Interviewer: The target is the flagellar protein FliT: MSIFNQLGDLDHRLQSVLENDELDTEEIHLLVDKREQIITKLIAACQRNPNLKQSDEWLQVEQSTRRIATHMQTKTDQLGLELRKYRHGRKSLQQYQKFI

The starting binder is a nanobody: QVQLVESGGGVVQTGDSLMLSCTVSGHIPSTYAMGWFRQTPRKQREFVAAISRVFVITIYGNSVKGRFTVSRDNAKNMVYLRMNSLKPEDTAVYFCAVGGFWGLYLGSPDAADYWGQGTQVTVSS

Structure prediction before any mutation:
């Protein structure tokens, strides 16, 4: 499955989760973390093949990123508070794991 | 170590334009975004603008939308804020910020991992 297909499937799921009446913030965190991992792979692929940045698929990823960011911003007060709590807990776990 | 250095602040008159710059040195994740926050005395830091380092995507706070433009130069590792039609209400210390992609886009100051020391912008009437 291509990087672009993986992002498309993930973004469709993320938009669906963001439209729920009750936000599943744990799933949103997991989807966003996975999205960052896939984007990192896309950046590496663009270094090997710069023409990817001129593709329709790249434009679709850019547009989808904008739509998701806008959607999250419309829910900013509630989503931002819950996501900040989860992010702080995750940093603490990572620091703990370094000492083990 | 990561360091952020702002420049370009100063005293201007209502209606003037000003451009802030921020140089980012050190190693940051490729997916991190860059942005600007501002703070007046007795208030929390207010989100101003953020820009993706990967895509051509910008997000603005409602109070600056249409007047401010955020931009970047990835080769120089710099982020800029062009502020047009300045008002006295824009008077603040402006902070450069670098942090996680969507956390910064949500305008969350807690998502910024790195901050500059700030540059004062004062808009007189």

Designer: All structures and binding outcomes here are computed predictions, with no experiment behind them.

Interviewer: Numbering each chain sequentially, the first trial makes Y32F and Y105K in the binder. Is it likely to gain or lose affinity?

Designer: Likely to lose it. Binder Y32 has no stable contact to begin with, and Y105 only grazes target A69 and Q73. The variant cannot be placed reliably, so the cause is unclear. The starting design remains the incumbent, the best so far, on which each trial builds.

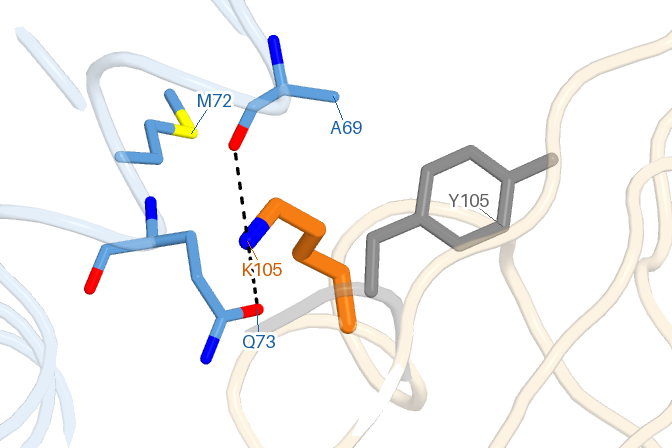
Y105K beside target A69, M72 and Q73, with the old side chain gray, the new one orange and target residues blue. Throughout, dashed lines are the polar contacts of just the one model drawn; the text counts only contacts that most of the models share.

Interviewer: Is binding lower or higher after I57V and S108R?

Designer: Neither; it is predicted to be essentially the same. Valine keeps isoleucine's packing against target T65 and R66. The pose shifts, and binder residue 108 trades target R84 for a hydrogen bond to H29 and a salt bridge with D33, without evident benefit. Neither mutation is kept.

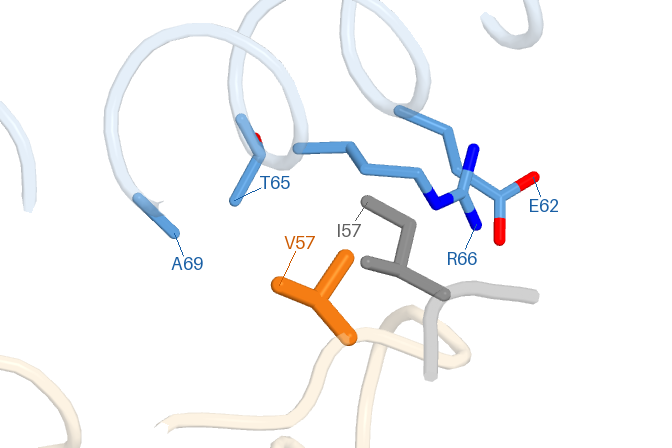
I57V beside target E62, T65, R66 and A69.

Interviewer: V54D, I57T and F101L would impair recognition. True or not?

Designer: True, severely, in the prediction, and no dependable pose emerges. In the incumbent, binder V54 rests on target I43 and W58, binder I57 on target T65 and R66, and binder F101 skims target E36. Burying aspartate against hydrophobic residues could be costly, though that mutation is not isolated.

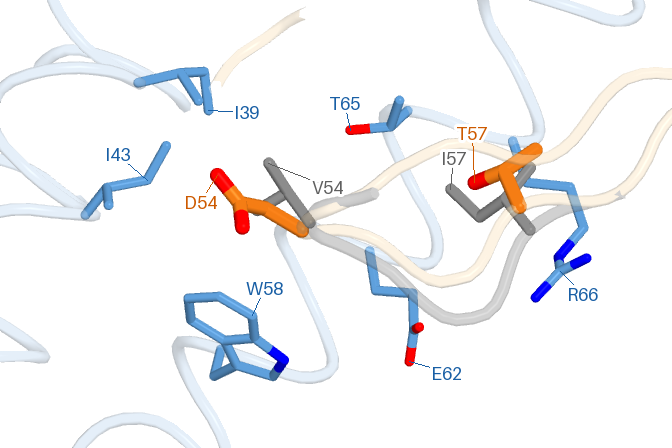
I57T and V54D laid onto the earlier pose, with target I43, W58, T65 and R66.

Interviewer: What would you anticipate from F101Y with S108Q?

Designer: Essentially no change in predicted binding. Tyrosine packs against target T65, and glutamine meets target G80 where serine met R84. Binder W102 and L106 also reach target R35 and L79, respectively, but the incumbent stays.

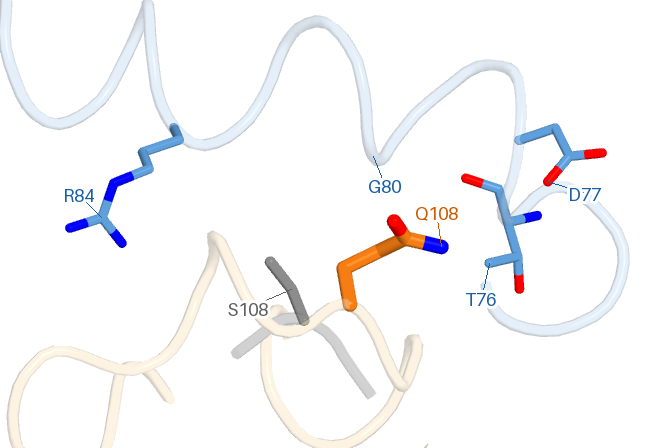
S108Q beside target G80 and R84.

Interviewer: Is F55Y likely to gain or lose affinity?

Designer: Likely to lose it. Binder F55, in CDR2, nestles among target I39, W58, V61, E62 and T65. Tyrosine adds only a hydroxyl, yet the pose becomes uncertain, suggesting that this site lacks room or a partner for that polar group.

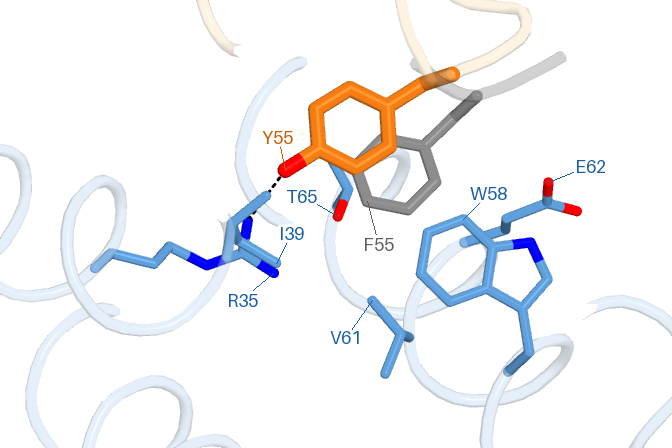
F55Y among target I39, W58, V61, E62 and T65.

Interviewer: Is binding lower or higher after F55L and W102L?

Designer: Much lower, as modelled, with no reliable pose. The binder gives up both the F55 ring and the W102 ring, which lies against target V32 and M72. Leucine is hydrophobic too, so size and shape may matter at either site or both.

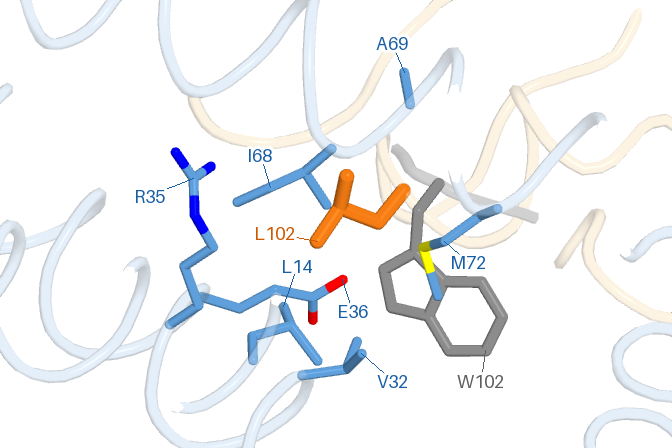
W102L beside target V32, R35, I68 and M72.

Interviewer: Would F55N, L106F and D110F impair recognition?

Designer: Yes, the predicted loss is large, and the pose is unresolved. Binder L106 originally just brushes target M72 and L83, as binder D110 does target R87. A small polar amide replacing the well-packed F55 is a plausible cause, but the other mutations may contribute.

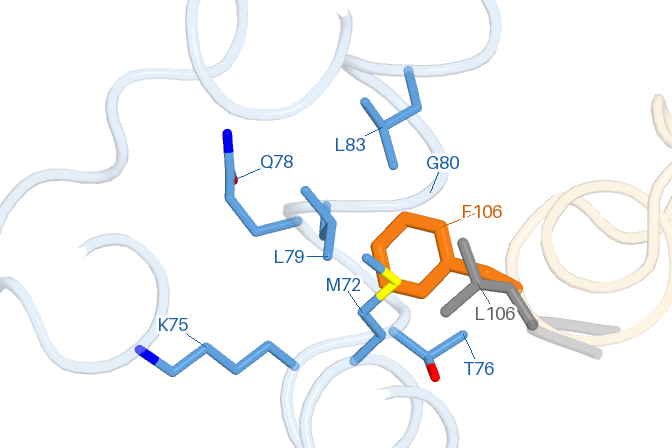
L106F laid onto the earlier pose, with target M72, L79 and L83.

Interviewer: If you tried V54L with Y105E, what would you expect?

Designer: A steep predicted decline, without a trustworthy pose. Leucine might crowd target I43 and W58, where valine fits, or glutamate's charge might sit badly near target A69 and Q73. This trial cannot separate those possibilities.

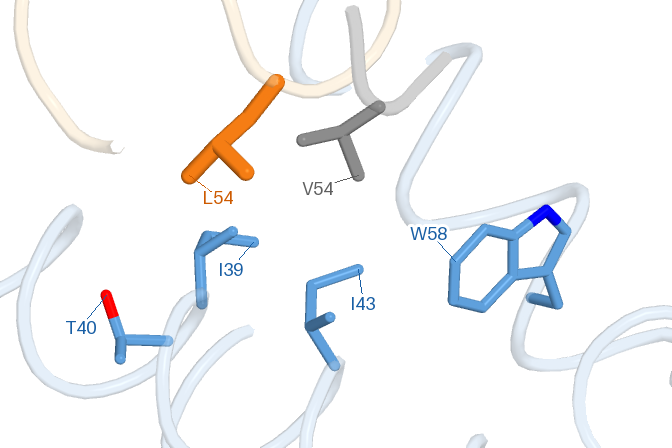
V54L beside target I39, I43 and W58.

Interviewer: Assess W102F with G103S: a gain or a loss of affinity?

Designer: Likely a large gain, and this becomes the incumbent. Where tryptophan meets target V32 and M72, phenylalanine also reaches R35, T65, I68 and A69. The smaller ring may settle better between the helices, although the mutations share the credit. Binder S103 lightly touches target V32 and D33, whereas glycine has no steady partner. As the pose shifts, binder P109 meets target Y96, and binder V56 loses its backbone hydrogen bonds to target E62 and R66.

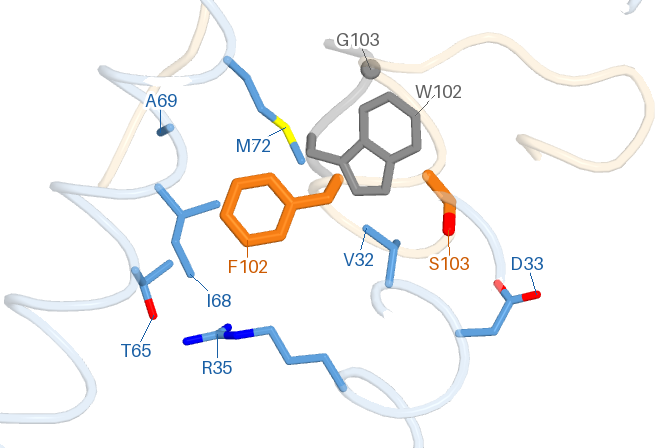
W102F and G103S with target V32, D33, R35, T65, I68, A69 and M72.

Interviewer: From there, is binding lower or higher after S103I?

Designer: Neither, by prediction. Isoleucine reaches target L83 in an altered pose, and binder D113 forms a salt bridge with target R87. But binder T31 leaves target T40 and I43, and binder Y105 loses a hydrogen bond to target M72's backbone. These changes may cancel, and serine stays.

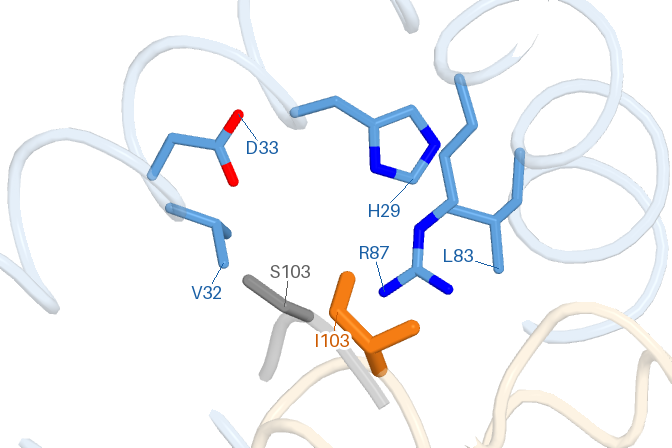
S103I with target V32, D33, L83 and R87.

Interviewer: Y32S would impair recognition. True or not?

Designer: Not true; predicted recognition improves, and the mutation is kept. Tyrosine only grazes target E36, while serine hydrogen-bonds to it through both side chain and backbone. The small residue probably lets CDR1 approach that carboxylate. The pose adjusts: binder T31 loses its packing, the binder's S30 backbone bonds to target T40, and binder V56 regains its bonds to target E62 and R66.

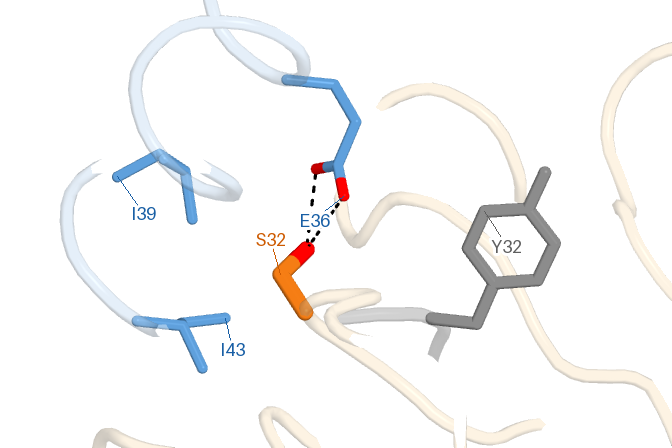
Y32S beside target E36, I39 and I43.

Interviewer: What outcome would you anticipate for G99L?

Designer: A large decline in predicted binding. Glycine sits at the edge of target E36, and leucine finds no lasting contact. The binder moves, losing the hydrogen bonds from its S32 to target E36 and its S30 to target T40. Glycine's small size or backbone freedom may be what allows that arrangement.

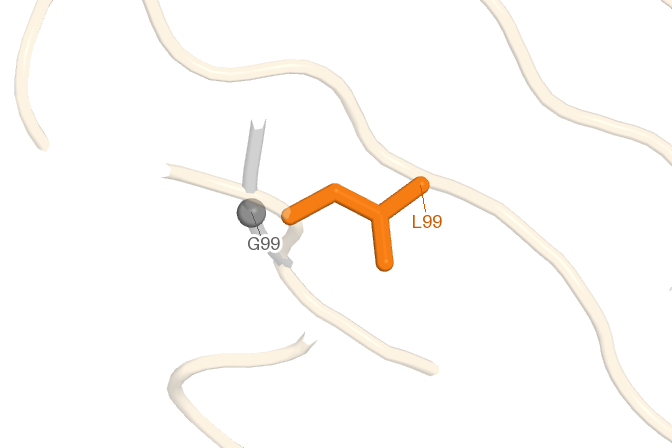
G99L with the old binder laid onto the new pose and no target residue close enough to draw.

Interviewer: Are T31I, R53W and Y105I together likely to gain or lose affinity?

Designer: Likely to gain it, and all are carried forward. Binder residue 31 remains peripheral, and 53 has no steady contact either way. Binder residue 105 exchanges target M72, Q73 and a hydrogen bond to T76 for packing against A69. In the shifted pose, binder F101 reaches target A69 and binder F102 reaches target L14. Better hydrophobic seating may outweigh the loss of backbone bonds from binder S30 and S32, but no single mutation can be credited.

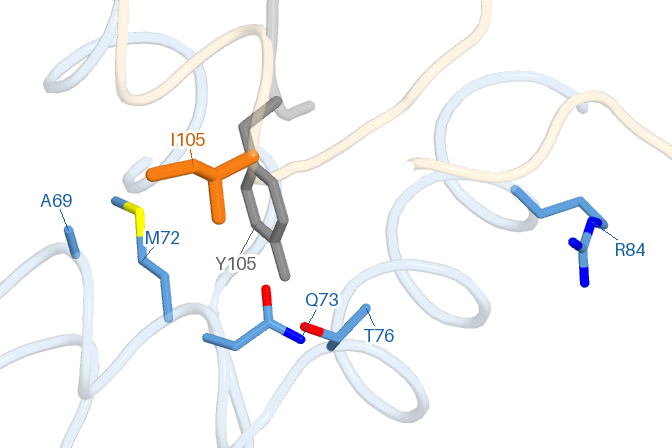
Y105I beside target A69, M72, Q73 and T76.

Interviewer: Is binding lower or higher after P109I?

Designer: Essentially the same, as computed. Binder P109 has no stable partner in this incumbent, and isoleucine merely skims target R87. Binder N62 gains a hydrogen bond to target Q73, but the mutation is not kept.

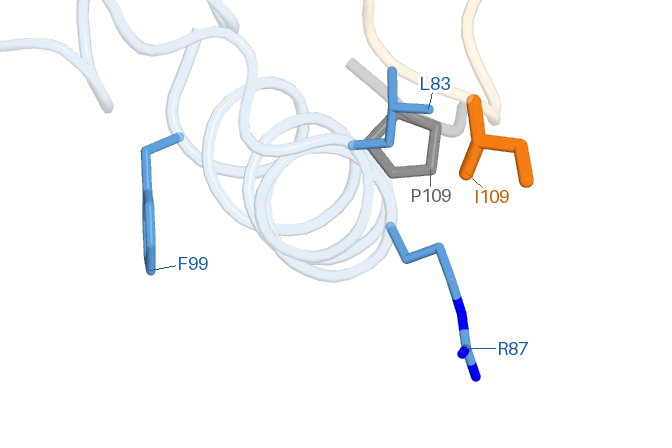
P109I beside target L83, R87 and F99.

Interviewer: Would F55S, I57E and D110Y impair recognition?

Designer: Yes, according to the prediction. Serine keeps target E62 but loses W58, V61 and T65, and binder V56 loses its backbone bonds. Glutamate forms a salt bridge with target R66, apparently too little compensation. Binder residue 110 stays out of steady contact.

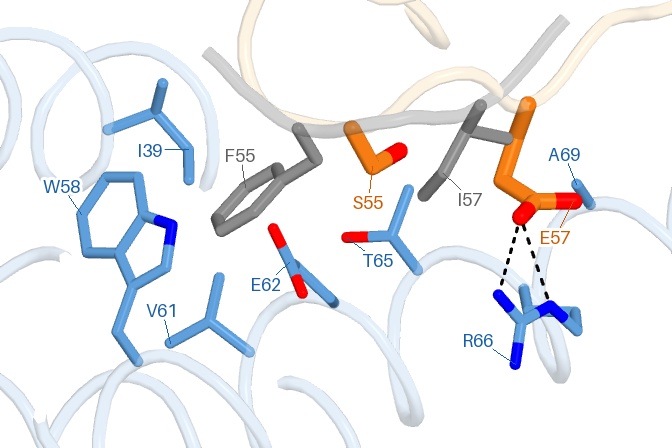
F55S and I57E with target W58, V61, E62, T65 and R66.

Interviewer: If you tried I59Y, what would you expect?

Designer: A decline in modelled binding. Tyrosine retains target A69 and Q73, adds M72, and hydrogen-bonds to T76 and the M72 backbone. However, binder F102, I105 and L106 lose target L14, A69 and M72, respectively. The larger side chain seems to win its contacts at CDR3's expense.

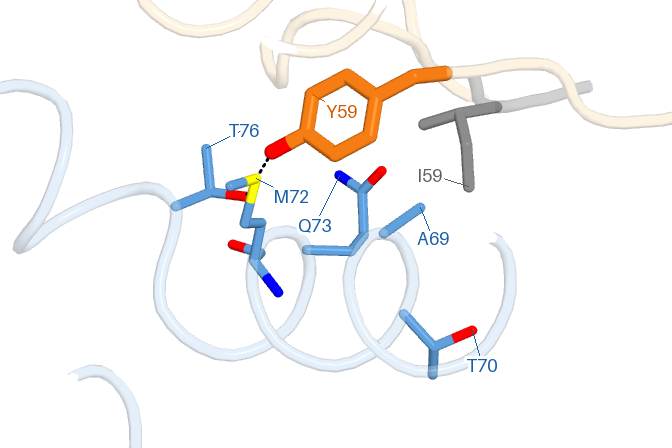
I59Y beside target A69, M72, Q73 and T76.

Interviewer: Is F55W with F102R likely to gain or lose affinity?

Designer: Likely to lose a great deal, and no credible pose remains. Arginine would bring a charge among target L14, V32, I68 and M72, beside the positive R35. Tryptophan may also overfill the site by target W58 and V61. Either could be responsible.

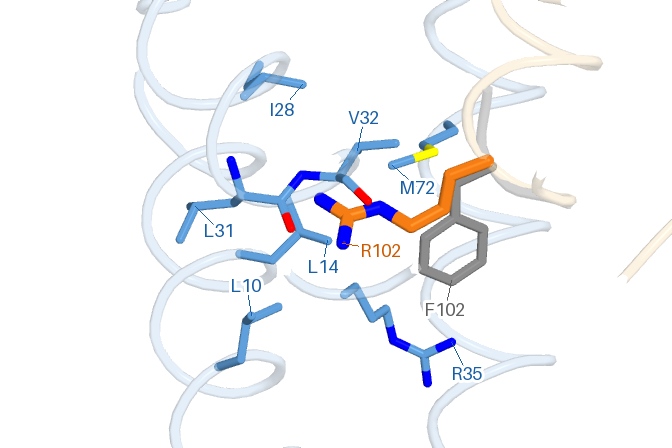
F102R laid onto the earlier pose, with target L14, V32, R35 and M72.

Interviewer: Is binding lower or higher after S32Y, I59V and S103L?

Designer: Predicted to be far lower. Tyrosine bonds to target R35 and lies against E36 and I39, but serine's hydrogen bond to E36 is gone. Valine loses target A69 and scarcely reaches Q73, while leucine finds no steady partner. The pose shifts, and although binder F55 and F101 gain contacts, binder F102 loses target L14, R35 and T65, which may explain much of the drop.

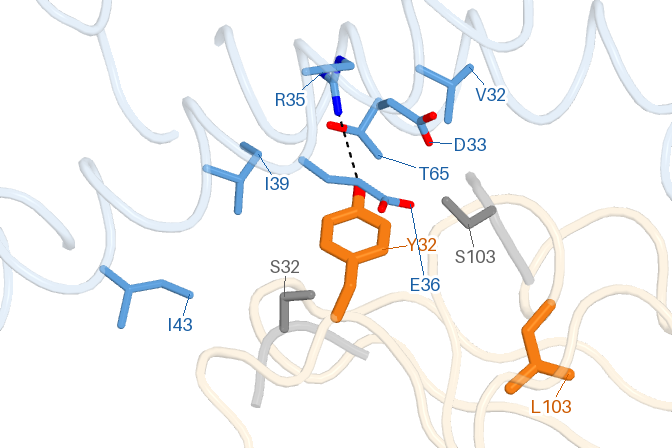
S32Y and S103L with target V32, R35, E36 and I39.

Interviewer: F55H would impair recognition. True or not?

Designer: True, as predicted. Histidine still meets target W58, V61 and E62 and hydrogen-bonds to the W58 backbone, but it loses T65. Binder V56 also loses its backbone bonds. As with tyrosine, a more polar ring seems to suit this site less well.

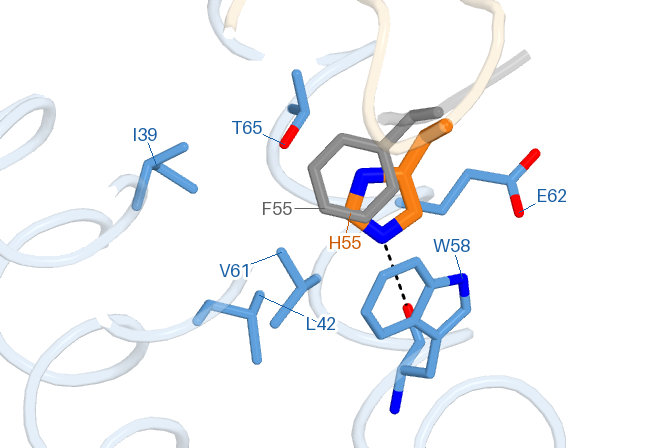
F55H among target W58, V61, E62 and T65.

Interviewer: Which design is best overall?

Designer: The incumbent with T31I, Y32S, R53W, W102F, G103S and Y105I, predicted to bind far better than the start and with a confidently modelled interface: QVQLVESGGGVVQTGDSLMLSCTVSGHIPSISAMGWFRQTPRKQREFVAAISWVFVITIYGNSVKGRFTVSRDNAKNMVYLRMNSLKPEDTAVYFCAVGGFFSLILGSPDAADYWGQGTQVTVSS

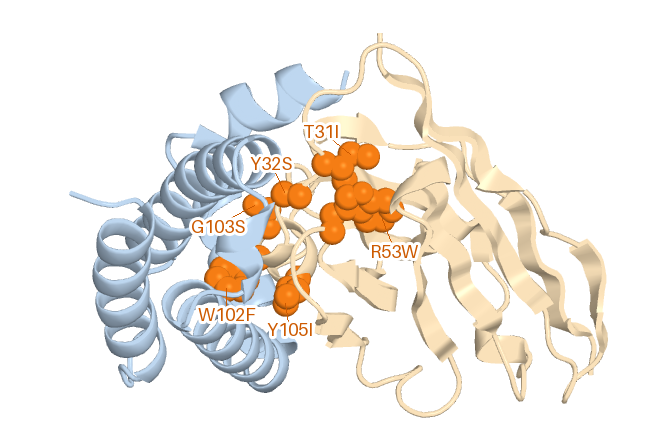
The final complex, with the target pale blue, the binder pale orange and side chains that differ from the start as orange spheres.

Interviewer: What does this target want from a binder?

Designer: The predictions favor phenylalanines seated against its helices: binder F55 by target W58, V61, E62 and T65, and binder F102 among target L14, V32, R35, T65, I68, A69 and M72. Every variant replacing F55 fares worse, though only tyrosine and histidine are tried alone. The support for F102 comes from combined mutations.

Around those rings, they favor hydrophobic side chains, mostly of moderate size. Binder V54 covers target I43 and W58, binder I57, I59, F101 and I105 line the target helix from E62 to Q73, and binder L106 meets target V32, M72 and L83. Hydrogen bonds join the binder's small S32 to target E36, its V56 backbone to target E62 and R66, and its framework Q44 to target R84.

They disfavor added bulk at binder positions 59 and 99 and polar groups at 55. Less certainly, because other mutations come along, they disfavor charges at 54, 102 and 105. A new hydrogen bond or salt bridge is not expected to help if it costs the phenylalanines their packing.